# Substitutions in a minibinder against a MarR family regulator

The target is a MarR family DNA-binding transcriptional regulator from Rhodobacterales.

Target sequence, possibly one domain of the protein: MMMTKEHIHRIHRLAHREWTAAARKLDLSFNEFEYLSAVQAEEDRMRIEDAHGQHLQDIVATLGVTKASASTMIAKLEGRGLVTRFQCQVDARAQHIVLTDAGRALMAQGEAVYERVAARLNSTNE

Starting binder sequence: SKEEVEKLLLELMKDSKKHRHALRVLLYFFYNTFGKKELKKFAKKNKKLYRKNRQYFAPFNLGV

All structures and outcomes here are computed predictions, and none has been tested by experiment.

## Tryptophan in place of Arg24, leucine in place of Phe29, threonine in place of Tyr56

This binder mutant ranks far worse than the parent sequence, the best design so far. In the parent, Arg24 on helix 2 forms salt bridges with target Glu34 and Glu111, which a neutral tryptophan cannot replace. That loss may matter, but the mutant cannot be placed reliably, and no single substitution can be blamed.

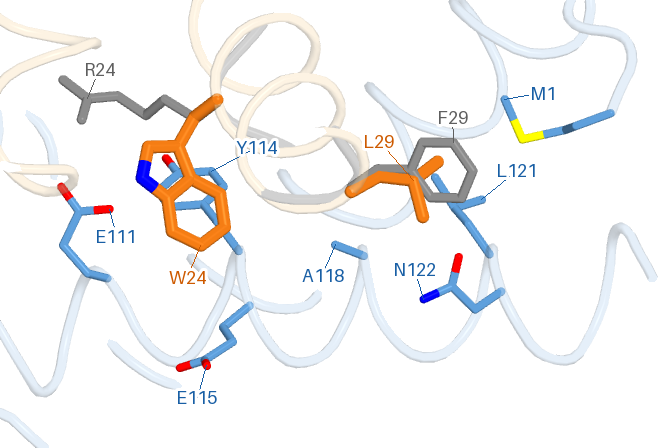
Trp24 and Leu29 overlaid on the parent's pose near target Glu111, Tyr114 and Leu121, with old side chains gray, new ones orange and target residues blue. Dashes in these pictures mark polar contacts in a single prediction; the text follows the consensus of the predictions, so the two can differ.

## Isoleucine in place of His21, glutamine in place of Ala58

Computed binding goes down. His21, on binder helix 2, nestles among target His12, Ala15, Trp19 and Phe30 and hydrogen-bonds to target Tyr114. Isoleucine keeps only the His12 and Phe30 contacts, a loss that probably outweighs the new hydrogen bond from Gln58 to target Asp44.

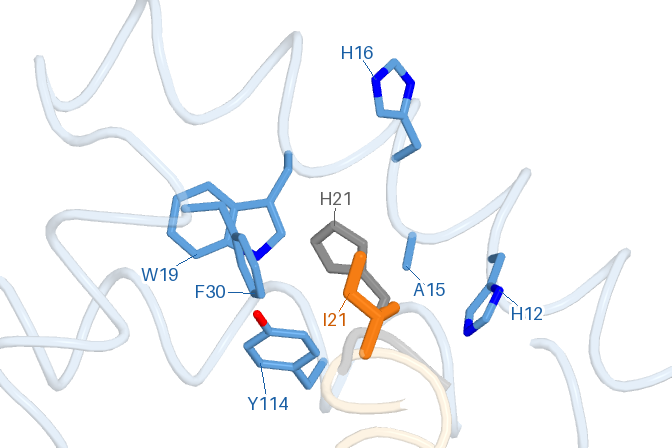
Isoleucine in place of His21, with target His12, Phe30 and Tyr114.

## Methionine in place of Ser1, aspartate in place of Tyr28, valine in place of Ala58

The combination is predicted to be neutral. Short, acidic Asp28 gives up tyrosine's contacts with target Glu111, Tyr114 and Glu115, while Val58 on helix 4 additionally reaches target Ala41. Gains and losses may cancel, and the parent sequence stays.

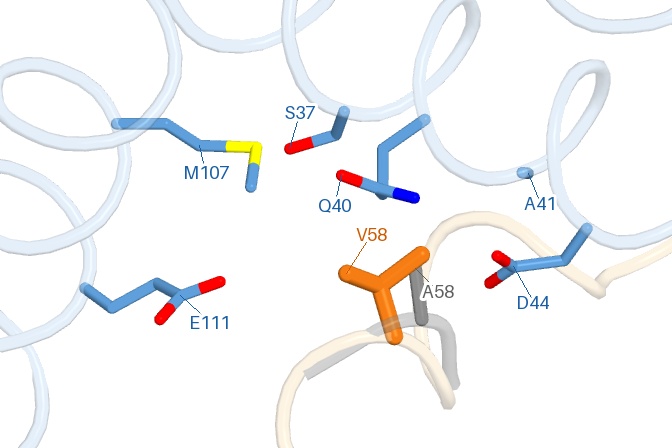
Valine in place of Ala58, with target Gln40 and Ala41.

## Leucine in place of His21, lysine in place of Arg54, arginine in place of Tyr56

The mutant scores far below the parent sequence. Leu21 retains much of histidine's packing but cannot hydrogen-bond to target Tyr114. Lys54 loses the salt bridge to target Glu49 and sits near the similarly charged target Arg45. Either could be costly. Meanwhile, Arg56 takes over the salt bridge to target Glu34 from binder Arg20.

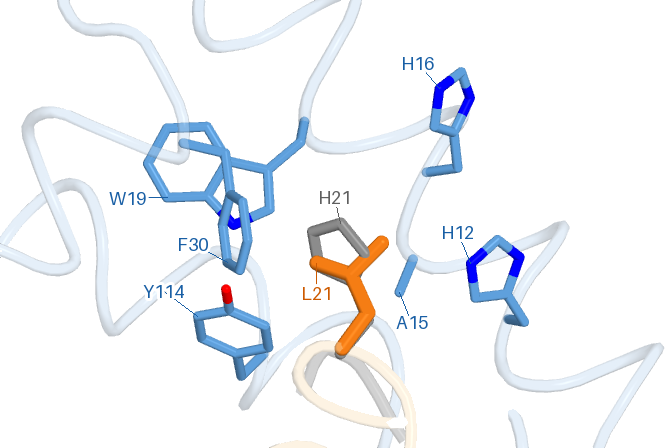
Leucine in place of His21, with target His16, Trp19 and Tyr114.

## Methionine in place of Leu8, alanine in place of Arg20

Computed binding goes up, and this mutant becomes the parent sequence. Flexible Met8 on helix 1 touches target Ile8 as well as target Met3. Ala20 still rests against target Phe30 but forfeits the salt bridge to target Glu34, so that bridge appears dispensable. Either substitution could account for the gain.

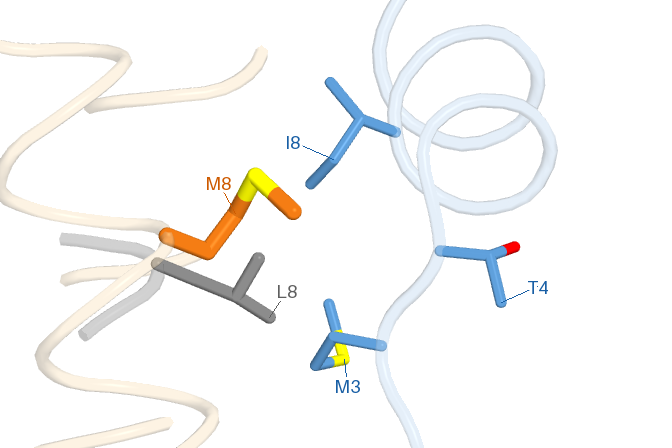
Methionine in place of Leu8, with target Met3, Thr4 and Ile8.

## Threonine in place of His21, glutamate in place of Ala22, methionine in place of Tyr28, isoleucine in place of Phe29

These helix 2 substitutions are predicted to destabilize the complex greatly, and no dependable structure emerges. Threonine is probably too short to fill histidine's pocket, and Glu22 would bring a charge near the nonpolar target Ile8 and Ile11.

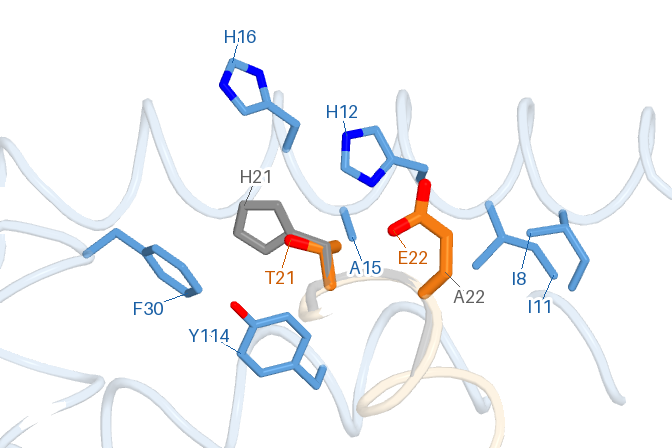
Thr21 and Glu22 overlaid on the parent's pose near target Ile11, His12 and Tyr114.

## Leucine in place of Lys17, isoleucine in place of Tyr28, leucine in place of Phe29, asparagine in place of Pro59

The mutant ranks about level with the parent sequence and is set aside. Loop residue Leu17 meets target Leu63, and both Ile28 and Leu29 reach target Ala118. This nonpolar packing may offset losses such as tyrosine's hydrogen bond to target Glu111.

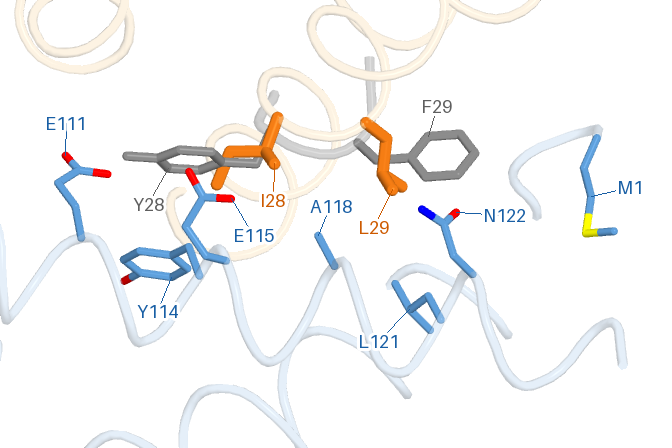
Ile28 and Leu29 substitutions, with target Tyr114, Glu115 and Ala118.

## Methionine in place of Ser1, tryptophan in place of Tyr28, valine in place of Phe29

This set is predicted to be beneficial and is carried forward. Trp28 lays its broad ring against target Tyr114 and Glu115. Val29 touches target Ala118, where phenylalanine reached target Met1, Leu121 and Asn122, and binder Met1 makes no lasting contact. A large ring beside a small nonpolar residue may suit this target helix, although the substitutions are not tested separately.

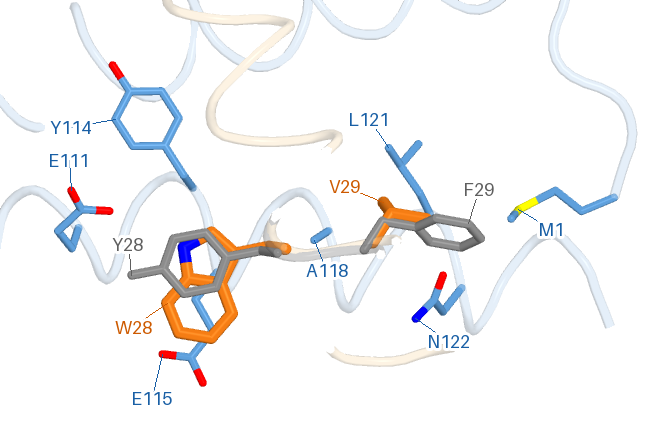
Trp28 and Val29 substitutions, with target Tyr114, Glu115 and Ala118.

## Aspartate in place of Asn32, histidine in place of Gln55, leucine in place of Val64

Computed binding is essentially unchanged, so the parent sequence stays. His55 on helix 4 adds contacts with target Ala38 and Leu63, while Asp32 puts a negative charge near target Glu115. The effects may cancel, or both may be small.

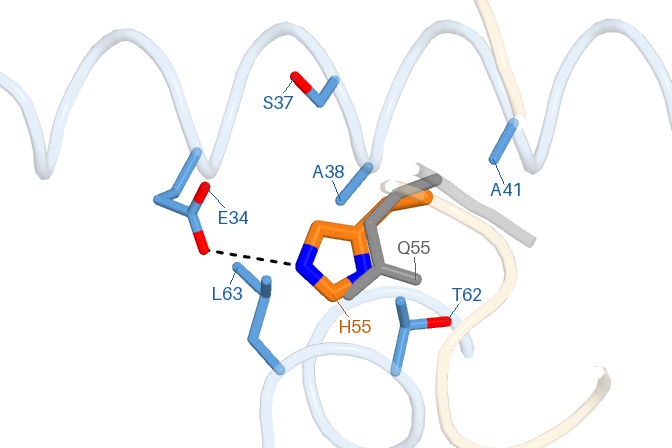
Histidine in place of Gln55, with target Ser37, Ala38 and Leu63.

## Tyrosine in place of Trp28, tryptophan in place of Gly63

The pair is predicted to be neutral and is not kept. Tyr28 hydrogen-bonds to target Glu111, and Trp63 in the terminal loop covers target Asp44, Arg45, Ile48 and Glu49. Binder Arg54 and Ala58 lose contacts, however, so packing may simply be redistributed.

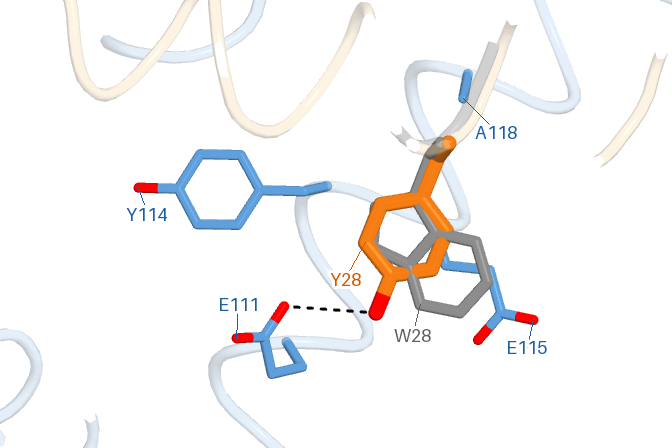
Tyrosine in place of Trp28, with target Glu111 and Tyr114.

## Histidine in place of Gln55, lysine in place of Asn61

This mutant scores about the same as the parent sequence, which is retained. His55 again broadens its packing, and loop residue Lys61 forms a salt bridge with target Asp44. The contacts do not explain why these additions bring no gain.

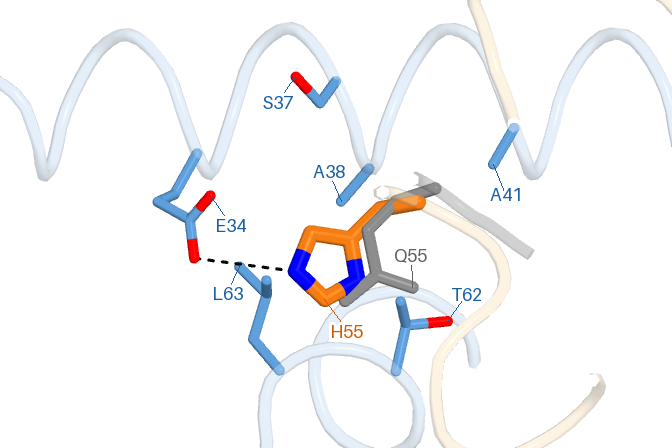
Histidine in place of Gln55, with target Ala38, Thr62 and Leu63.

## Serine in place of Ala20, lysine in place of Arg24

The substitutions are predicted to be deleterious. Ser20 touches target Phe30. Lys24 keeps the salt bridge to target Glu111 but loses target Phe33, Glu34 and Ser37. Charge alone seems insufficient here, since arginine's flat, branched tip can engage more partners than lysine's amine.

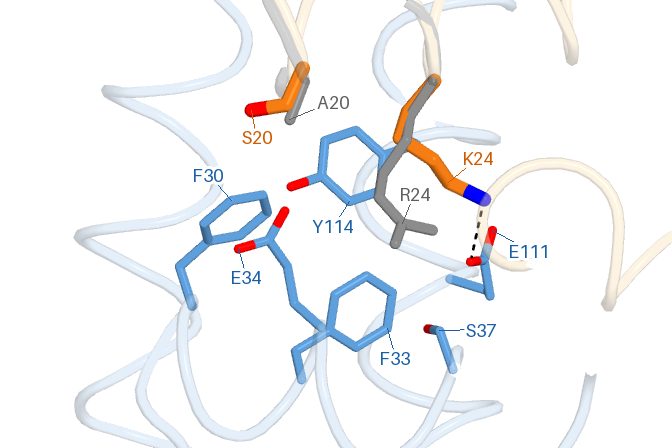
Lys24 and Ser20 substitutions, with target Phe30, Glu34 and Glu111.

## Threonine in place of Ala22, methionine in place of Val25, tyrosine in place of Arg54, tryptophan in place of Val64

Computed binding falls sharply. Met25 extends to target Ala15, part of the pocket holding binder His21, and His21 loses packing against target His12 and Tyr114. Crowding by Met25, or by Thr22 as it bonds to target His12, is plausible. Tyr54 also gives up the salt bridge to target Glu49.

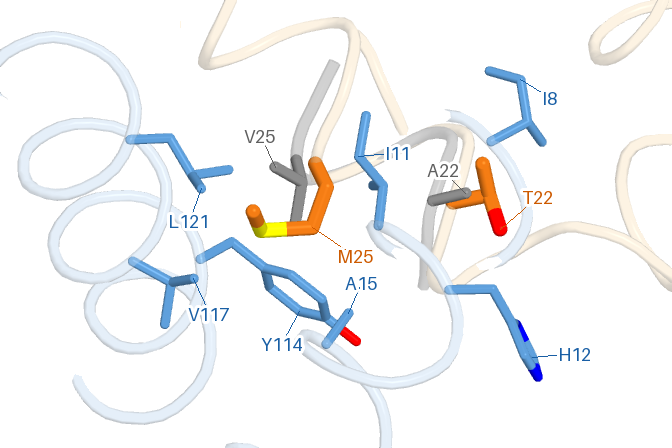
Met25 and Thr22 substitutions, with target Ile11, His12 and Ala15.

## Valine in place of Met8, arginine in place of Ala20, glutamine in place of His21, tyrosine in place of Trp28

The mutant ranks worse. Gln21 preserves the hydrogen bond to target Tyr114 but no longer lies against target His12 or Trp19, suggesting that histidine's ring matters too. The other substitutions remove residues adopted earlier and may share the blame.

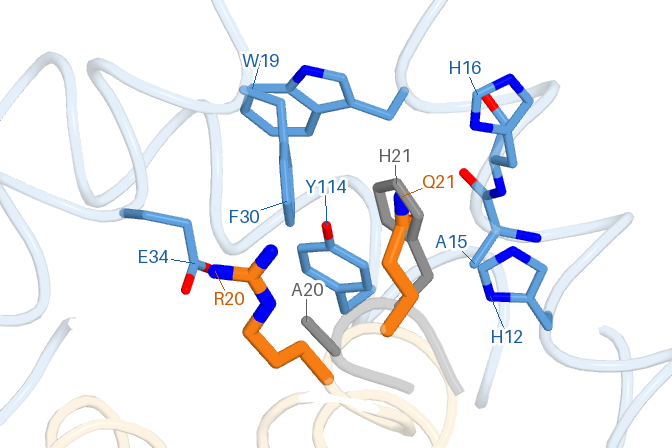
Gln21 and Arg20 substitutions, with target Trp19, Glu34 and Tyr114.

## Glutamate in place of Lys7, valine in place of Leu12, tyrosine in place of His19, arginine in place of Lys47

Together these are predicted to stabilize the complex, and all enter the parent sequence. Unlike the histidine it replaces, Tyr19 on helix 2 engages the target, touching its Ile8 and hydrogen-bonding to its His9. Glu7 meets target Thr4, Val12 stays against target Ile8, and binder Glu11 gains a salt bridge to target Lys5. Binder Arg47 makes no lasting contact, so wider coverage of the target's first helix is the likely benefit.

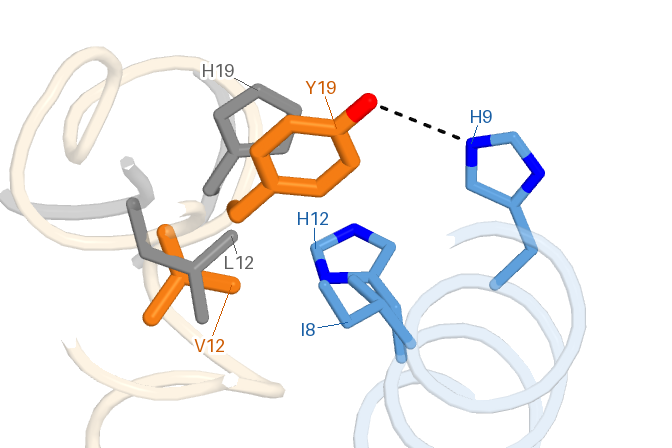
Tyr19 and Val12 substitutions, with target Ile8, His9 and His12.

## Phenylalanine in place of His21, glycine in place of Ala22, alanine in place of Arg24, glutamate in place of Gln55

The mutant scores far below the parent sequence, and its position on the target is uncertain. Neither Phe21 nor Ala24 can supply the polar bonds of the side chain it replaces, and glycine tends to loosen helices. Any of these may contribute.

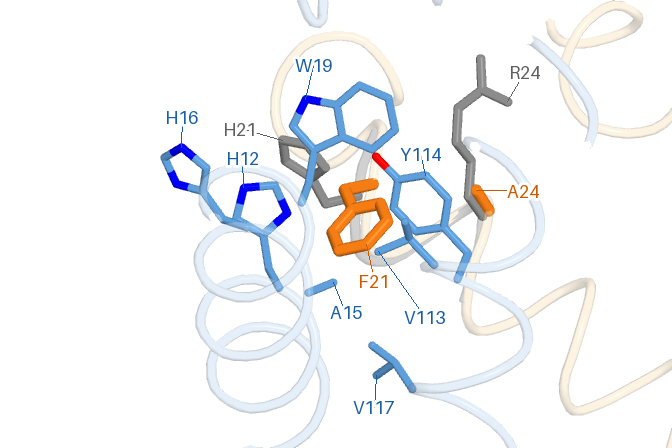
Phe21 and Ala24 overlaid on the parent's pose near target His12, Trp19 and Tyr114.

## Serine in place of Lys18, methionine in place of Arg24, lysine in place of Ala58, tyrosine in place of Gly63

Computed binding drops. Met24 lies against target Phe30, Phe33 and Tyr114 but cannot pair with the nearby glutamates. Lys58 bridges to target Asp44 while approaching the positive target Arg47. New hydrogen bonds from Ser18 and Tyr63 to target His12 and Glu49, respectively, apparently fail to compensate.

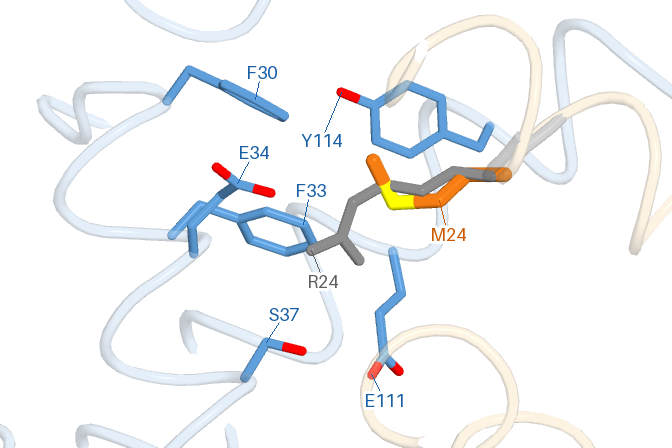
Methionine in place of Arg24, with target Phe33, Glu34 and Glu111.

## Alanine in place of His21, phenylalanine in place of Gln55

This pair is predicted to be strongly deleterious. Ala21 reaches only target His12 and Ala15, probably leaving the pocket underfilled, and binder Arg24 loses its bridge to target Glu111. Phe55 trades target Ser37 and Thr62 for Glu34 and Leu63, and may add to the cost.

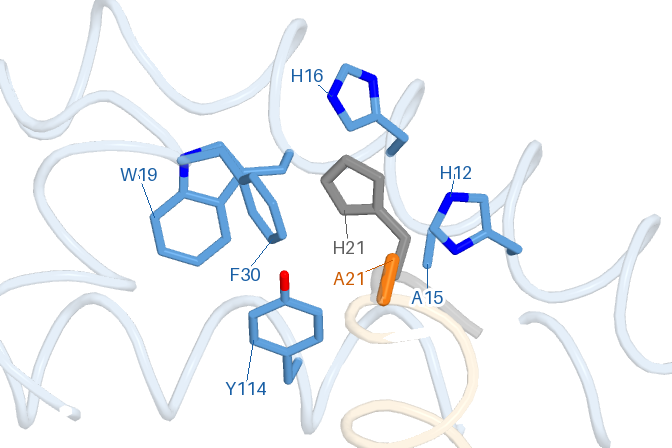
Alanine in place of His21, with target His12, Ala15 and Tyr114.

## The resulting design and what the predictions favor

The best design carries Glu7, Val12, Tyr19 and Arg47 on top of the earlier Met8, Ala20, Met1, Trp28 and Val29. It ranks far better than the start, with a confidently predicted interface.

Final binder sequence: MKEEVEEMLLEVMKDSKKYAHALRVLLWVFYNTFGKKELKKFAKKNRKLYRKNRQYFAPFNLGV

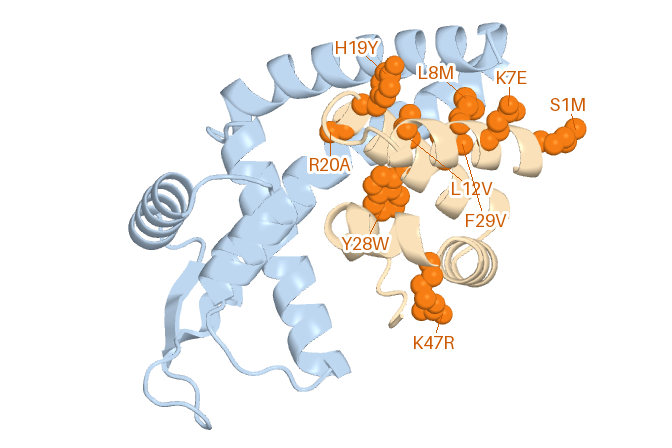
The final complex, with the target pale blue, the binder pale orange and side chains that differ from the start as orange spheres.

Every mutant combines substitutions, so preferences at single positions are inferences. The predictions favor a core on binder helix 2: histidine at 21 to fill an aromatic pocket and bond to target Tyr114, arginine at 24 to span target Glu34 and Glu111, and compact valine at 25 against target Ile11 and Val117.

Around this core, they favor a small residue at 20, an aromatic at 28 and a small nonpolar one at 29. They also favor covering the target's first helix, with binder Met8, Val12 and Tyr19 around target Ile8 and polar partners for target Lys5 and His9.

The main thing to avoid is replacing binder His21 or Arg24, since every mutant that does so ranks worse. Larger side chains at 22 and 25 and replacement of Arg54 also look risky, while extra contacts from helix 4 and the terminal loop bring no clear predicted gain.